The target is the damage-inducible protein DinB from Gammaproteobacteria, or possibly one domain of it. The site lies across several helices and their neighbouring loops, and mixes aromatic, aliphatic and charged side chains.

Target sequence: MSAKNLLHSLYQYKAWTEEELFKYLKASTAKAYPDEMAKAMYWLSHINIVDQLFIARLKGKPDEFDSVVTDQPQDLIQLEEQFSKANQWFVEYTEAITPAELADHVTFTFKDGKPGNMTKEQILAHVLSHGLQHRGSVATILPGEILQDHKDHFTTFLKR

Starting design, a 67-residue minibinder: MDQARAARLAQWVRAAMSFARNRGDSETYRELERLYNRTHEAAARNEDNDVLEAVRQRTYELFAGYQ

Nothing here is measured: the structures are predicted, and every binding outcome is inferred from them.

The binder's first helix lies along the target's Tyr42, Trp43 and His46. Its third helix meets the target loop from Ser67 to Asp71, and its tail reaches the target's Leu53, Arg57 and Phe110. Each mutant is made from, and ranked against, the template, meaning the best design so far. The starting design is the first template.

How does Trp12Val rate for predicted affinity: positive, negative or null?

Result: Strongly negative, most likely. In the template, the binder's Trp12, on the first helix, rests against the target's Tyr42, Thr70 and Asp71 and hydrogen-bonds to the Thr70 backbone. The mutant cannot be placed reliably on the target. Valine is probably too small to span that surface, and its side chain has no hydrogen-bond donor. Trp12 stays.

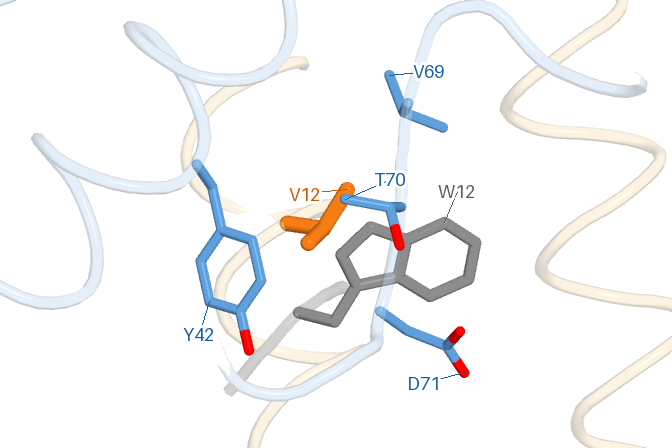
Trp12Val is shown with the old side chain in gray, the new one in orange, and target Tyr42, Val69, Thr70 and Asp71 in blue. Throughout, dashed lines are the polar contacts of just the one model drawn; the text counts only contacts that most of the models share.

Is the Gln67Asp mutant predicted to strengthen or weaken binding?

Result: Neither; predicted binding stays about the same. Gln67, the binder's last residue, sits among the target's Leu53, Val68, Phe110 and Lys111 and hydrogen-bonds to its Arg57. Aspartate keeps those neighbours, forms a salt bridge with Arg57 and adds a hydrogen bond to the Lys111 backbone. These favorable-looking contacts bring no clear gain, and the template is unchanged.

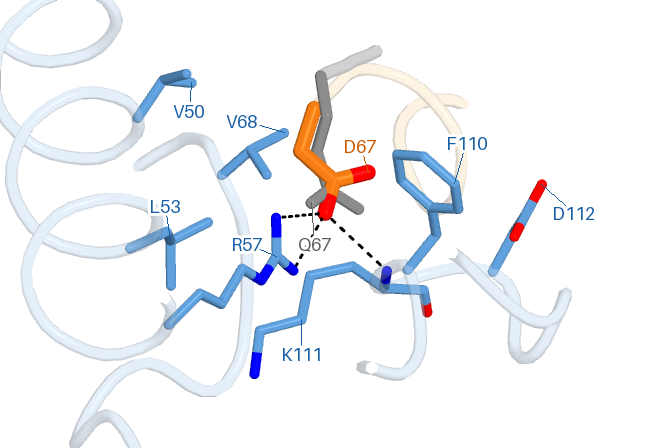
Gln67Asp appears among target Leu53, Arg57, Val68, Phe110 and Lys111.

Is the Gln67Glu mutant predicted to bind more strongly?

Result: Yes, its predicted binding is stronger. Glutamate also trades glutamine's hydrogen bond to target Arg57 for a salt bridge and bonds to the target's Lys111 backbone. Its partners match aspartate's, so they do not explain the difference, though a longer side chain may reach them with less strain. Other contacts come and go, including a new backbone hydrogen bond from binder Tyr66 to target His46. This mutant becomes the template.

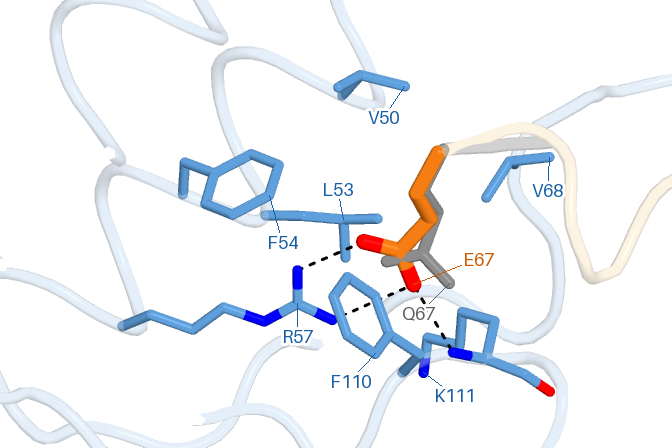
Gln67Glu is drawn with target Leu53, Arg57, Val68, Phe110 and Lys111.

If the binder carried Arg23Ile, would its predicted binding get stronger?

Result: No, it is expected to stay about the same. The binder's Arg23, on the first helix, hydrogen-bonds to target Gln133, while isoleucine makes no lasting contact. That bond seems to contribute little, as is common for polar contacts that water can replace. The template keeps Arg23.

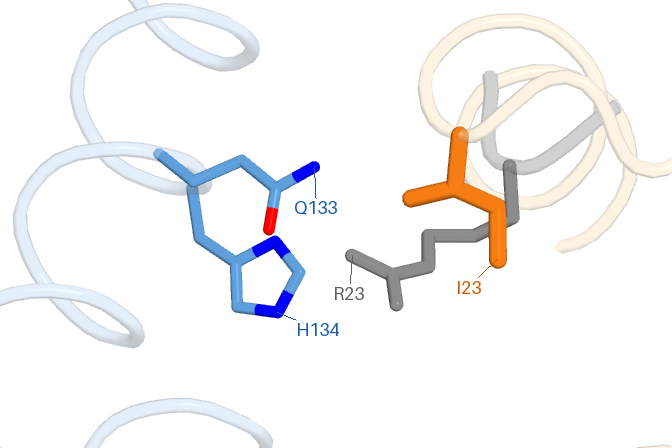
Arg23Ile is shown beside target Gln133 and His134.

By the best estimate, does Glu67Met strengthen, weaken or preserve binding?

Result: It weakens it, by the computed estimate. Methionine keeps the tail's nonpolar contacts and adds target Phe54, but only leans against target Arg57, where glutamate forms a salt bridge. Binder Ala15 also loses touch with target Lys39. Extra hydrophobic contact apparently does not repay the lost charge pairing, and Glu67 stays.

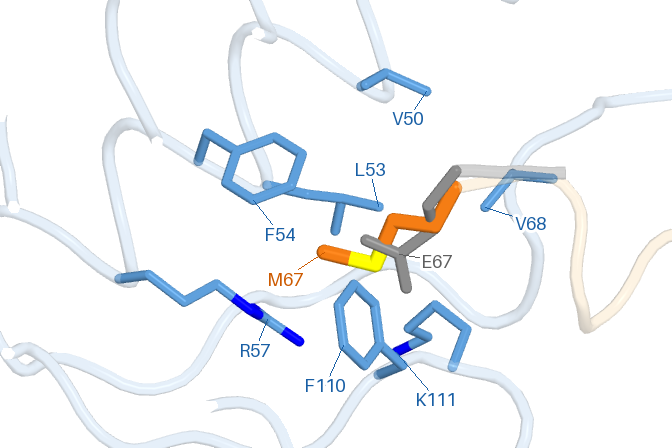
Glu67Met appears with target Leu53, Phe54, Arg57, Val68 and Phe110.

Is the Ala64Leu mutant worth synthesizing if the goal is tighter binding?

Result: Probably not; predicted binding looks unchanged. The binder's Ala64, late in the third helix, touches target Asp112 and shares a backbone hydrogen bond with it. Leucine preserves both and also reaches the target's Ser67 and Lys111. These polar neighbours may offer a hydrophobic side chain little reward. The template keeps alanine.

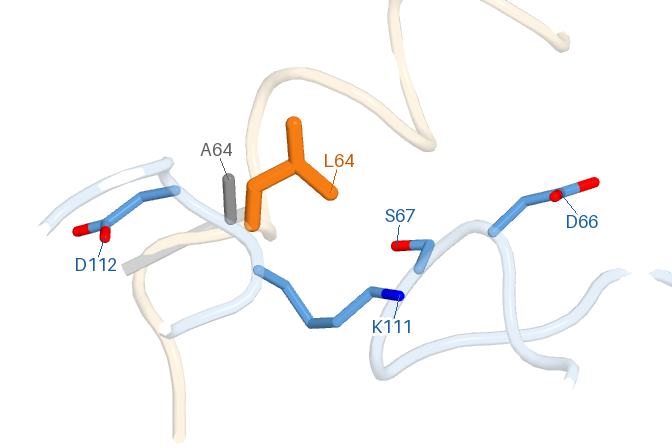
Ala64Leu is drawn with target Asp66, Ser67, Lys111 and Asp112.

Is Asn22Trp + Glu67Gln positive, negative or null for predicted affinity?

Result: Negative, most likely, and by a large margin. The binder's Asn22, on the first helix, touches target Trp43 and hydrogen-bonds to target Ser137. Tryptophan gives up both interactions and lies against the target's Gln133 and Ser137. At the tail, glutamine reduces the salt bridge with target Arg57 to a hydrogen bond. Undoing the earlier gain probably explains some of the loss, but the share due to Asn22Trp is untested. Neither is kept.

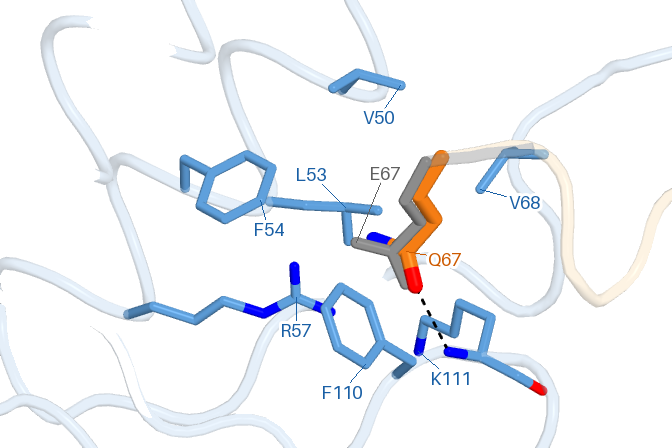
Glu67Gln is shown among target Arg57, Val68, Phe110 and Lys111.

Is Gln11Trp + Trp12Lys predicted to strengthen or weaken binding?

Result: It is predicted to weaken it greatly. The binder's Gln11, on the first helix, only grazes the target's Asp35 and Ala38, whereas its Trp12 covers target Tyr42, Thr70 and Asp71. No dependable bound arrangement emerges for the mutant. Losing the ring at position 12 is a plausible cause, given Trp12Val, although the two replacements cannot be separated here. The template stands.

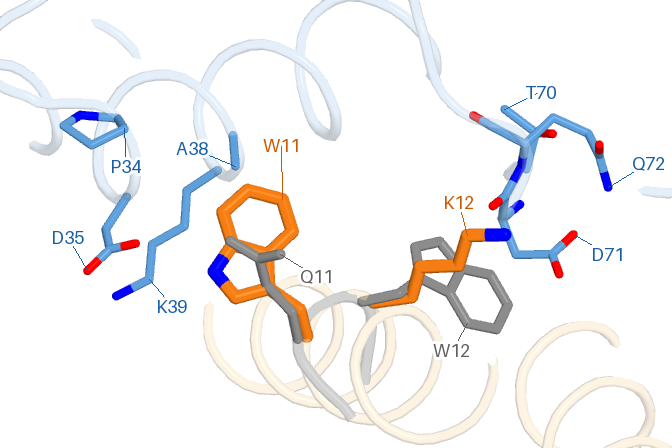
Gln11Trp + Trp12Lys is laid onto the template's pose, near target Asp35, Ala38, Thr70 and Asp71.

Is the Ala64Tyr mutant predicted to bind more strongly?

Result: No, it appears far weaker in the prediction. The binder's Ala64 sits close against target Asp112, but with tyrosine the binder's placement becomes too uncertain to read contacts from. Since leucine is tolerated, simply outgrowing alanine is not the problem. Tyrosine's long, rigid side chain may be more than the adjacent target loop can accommodate. Ala64 stays.

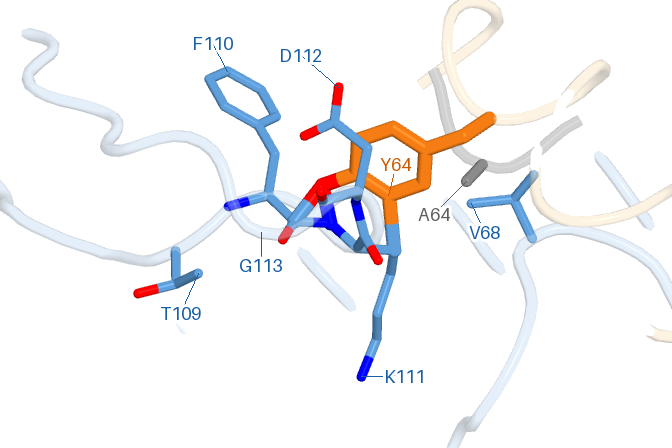
Ala64Tyr appears with target Val68, Phe110, Lys111 and Asp112.

If the binder carried Ala15Gly, would its predicted binding get stronger?

Result: No, it is expected to weaken instead. The binder's Ala15, on the first helix, fits against the target's Lys39 and Tyr42, while glycine hardly reaches Tyr42. Removing the methyl group probably leaves a gap, and glycine's flexibility may also loosen the helix. The template keeps alanine.

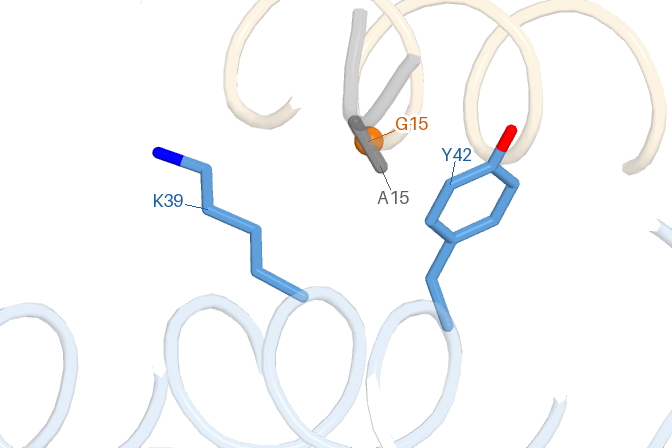
Ala15Gly is shown next to target Lys39 and Tyr42.

Would Gln11Phe + Glu67Asn be estimated to strengthen, weaken or preserve binding?

Result: It weakens it sharply, by the computed estimate. In the template, binder Gln11 skims target Asp35 and Ala38, and binder Glu67 pairs with target Arg57. The mutant has no trustworthy position on the target, so new contacts cannot explain the drop. Asparagine cannot form that salt bridge, and phenylalanine brings bulk to a partly polar edge; either could matter. Neither is carried forward.

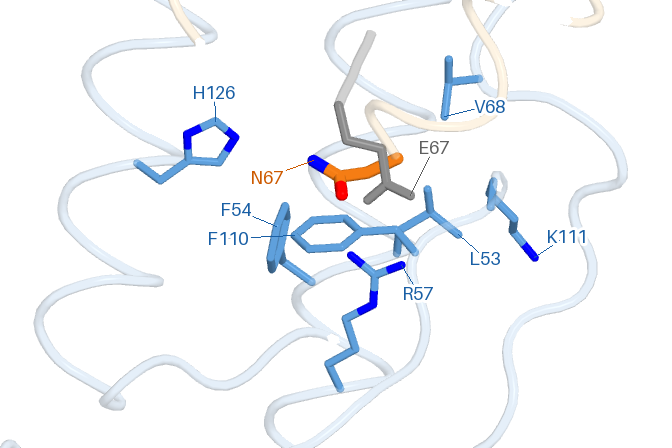
Glu67Asn is drawn with target Leu53, Arg57, Phe110 and His126.

For tighter binding, is the Phe19Tyr mutant worth making?

Result: No, it is predicted to bind worse. The binder's Phe19, on the first helix, nestles among the target's Tyr42, Trp43, His46 and His134. Tyrosine keeps these neighbours and adds hydrogen bonds to both histidines, so the contacts alone do not explain the loss. Stripping water from the hydroxyl may cost more than those bonds return. The template is unchanged.

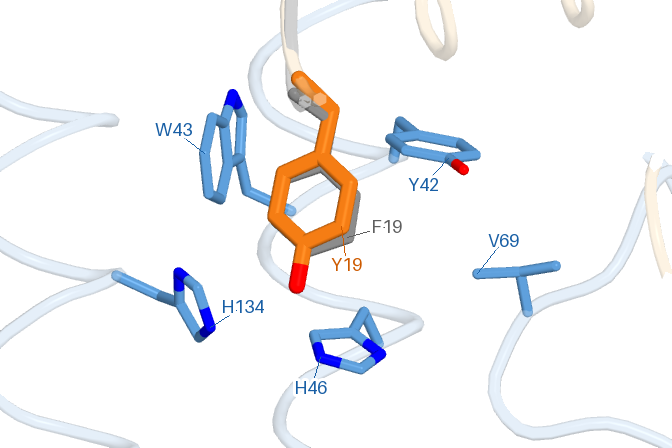
Phe19Tyr appears among target Tyr42, Trp43, His46 and His134.

How does Trp12Val + Phe63Tyr rate for predicted affinity: positive, negative or null?

Result: Very negative, most likely. The pair removes the tryptophan lying on target Tyr42 and Thr70, and adds a hydroxyl to the third-helix ring that touches target Val69. No convincing complex is predicted. Trp12Val alone does similar damage to the starting design and could account for this, leaving the effect of Phe63Tyr unknown. Both are set aside.

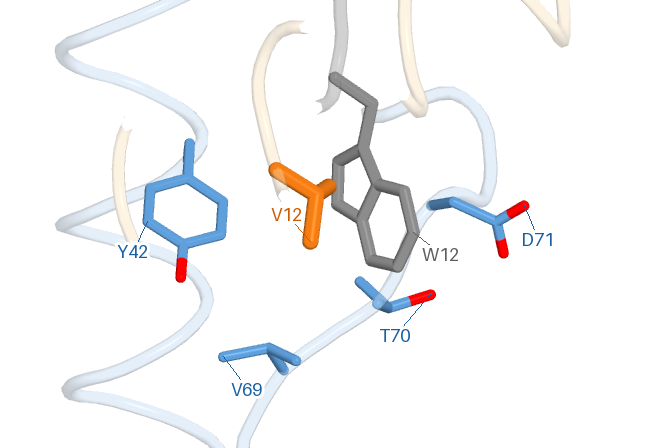
Trp12Val is drawn with target Tyr42, Val69, Thr70 and Asp71.

Is the Arg14Asp mutant predicted to strengthen or weaken binding?

Result: It is predicted to strengthen it. The binder's Arg14, on the first helix, has no stable partner in the template, and in the starting design it lies near the like-charged target Lys39. Aspartate forms a salt bridge with that lysine, and binder Ser18 gains a hydrogen bond to it. Turning a possible repulsion into an attraction likely explains the gain, despite some lost packing on target Tyr42 and His134. Asp14 joins Glu67 in the template.

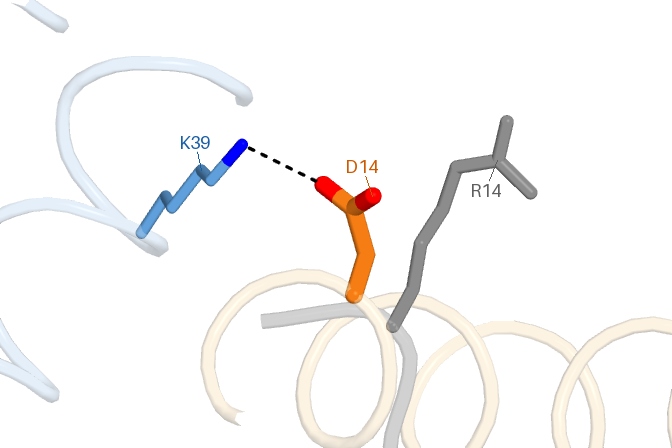
Arg14Asp is shown with target Lys39.

Is the Ala16Met mutant predicted to bind more strongly?

Result: Yes, it appears stronger as modelled. The binder's Ala16, on the first helix, makes no consistent contact in the current template, whereas methionine reaches target Val69. The longer, flexible side chain probably fills unused space beside this hydrophobic residue. Nearby, the backbone of binder Ala15 gains a hydrogen bond to target Trp43, and binder Phe19 regains target His134. Met16 is carried forward.

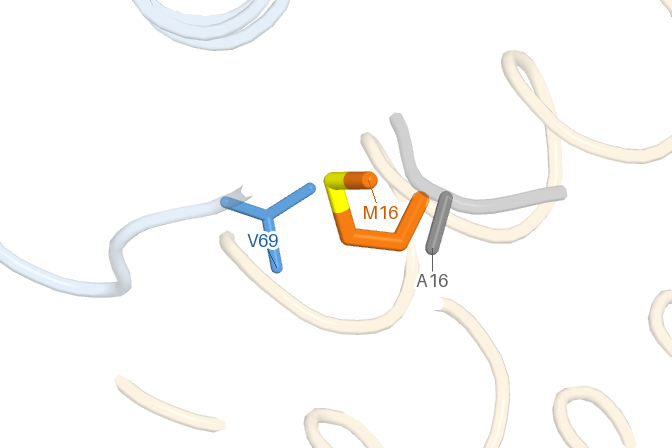
Ala16Met appears beside target Val69.

If the binder carried Phe19Met + Phe63Met, would its predicted binding get stronger?

Result: Yes, it is expected to get stronger. Binder Met19 keeps the ring's contacts with target Trp43 and His46 but loses His134, and binder Met63 still touches target Val69. Hydrogen bonds rearrange: the binder's Gln11, Ser18 and Asn22 gain them to target Asp35, Trp43 and Gln133, respectively, while those just gained by binder Ala15 and Ser18 disappear. Flexible side chains may let the helices settle better, but neither replacement can be credited alone. Both enter the template.

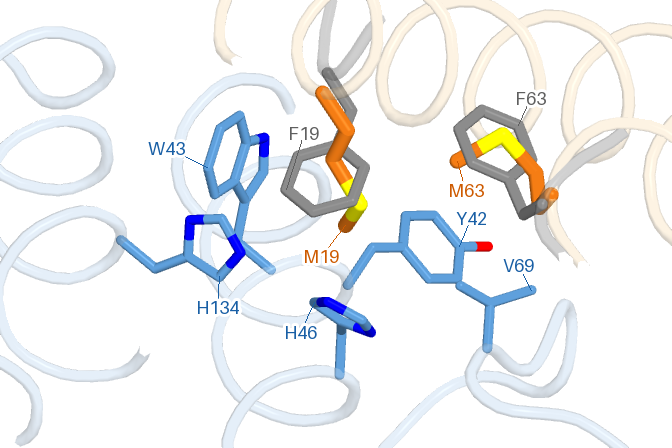
Phe19Met + Phe63Met is drawn with target Trp43, His46, Val69 and His134.

What is the best estimate for Met63Phe + Glu67Ser: does it strengthen, weaken or preserve binding?

Result: It weakens it, by this prediction. Either residue at binder position 63 touches target Val69. Serine at the tail keeps only a backbone hydrogen bond to target His126, losing the salt bridge with target Arg57 and the contacts with target Leu53, Val68, Phe110 and Lys111. That loss is a plausible cause, though restoring phenylalanine may also contribute. The template stands.

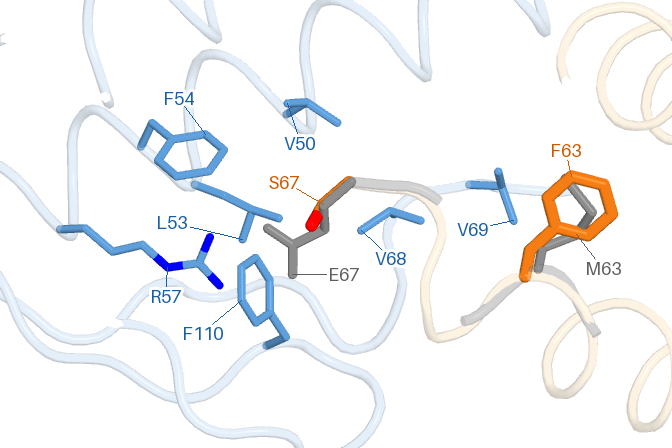
Met63Phe + Glu67Ser is shown with target Leu53, Arg57, Val68, Val69 and Phe110.

Is the Ala64His mutant worth synthesizing for tighter binding?

Result: Probably not; modelled binding looks unchanged. Histidine touches target Asp112 just as alanine does and finds no new partner. The position evidently accepts a ring smaller than tyrosine's without profiting from it. The template keeps Ala64.

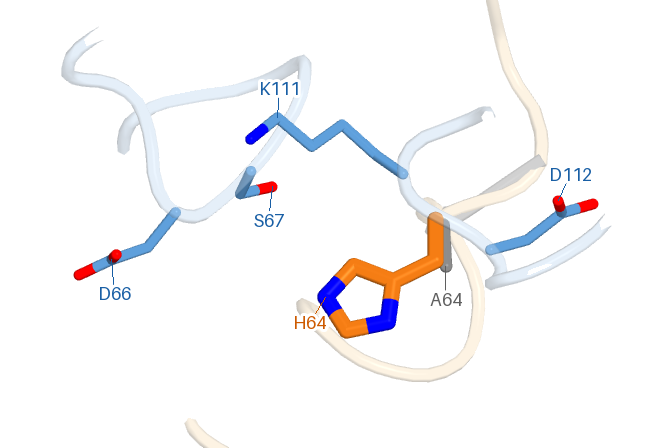
Ala64His appears with target Asp66, Ser67, Lys111 and Asp112.

Which design ranks highest overall?

It is the one carrying Arg14Asp + Ala16Met + Phe19Met + Phe63Met + Gln67Glu. It is predicted to bind far better than the starting design, and its interface is modelled with confidence.

Final sequence: MDQARAARLAQWVDAMMSMARNRGDSETYRELERLYNRTHEAAARNEDNDVLEAVRQRTYELMAGYE

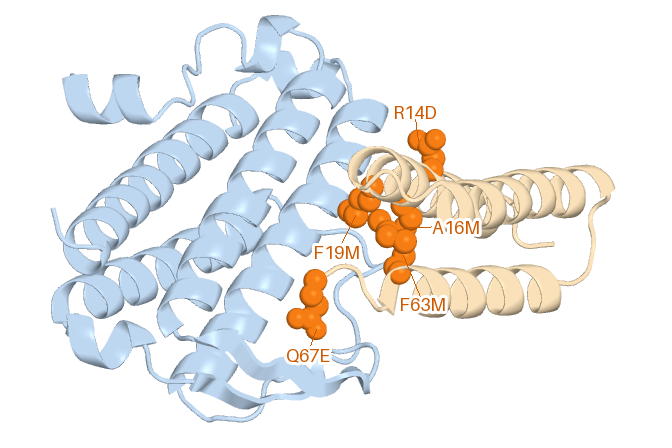
The whole final complex has the target in pale blue, the binder in pale orange, and side chains that differ from the start as orange spheres.

What does this target want from a binder?

On the binder's first helix, the predictions favor tryptophan at 12, against target Tyr42 and Thr70, and alanine at 15. They favor acidic side chains opposite the target's basic ones: aspartate at 14 for Lys39, and glutamate at 67 for Arg57. They also favor flexible hydrophobic packing on target Trp43, His46 and Val69, from methionine at 16 and from methionines at 19 and 63 together. Binder Asn22 hydrogen-bonds to target Gln133 and Ser137, and binder Arg56 and Tyr60 hold target Asp71, though no mutant isolates their contributions.

The predictions argue against giving up the binder's Trp12, against glycine at 15, against tyrosine at 19 or 64, and against an uncharged residue at 67. Isoleucine at 23 and leucine or histidine at 64 bring no expected gain, and added contacts alone are an unreliable guide to better predicted binding.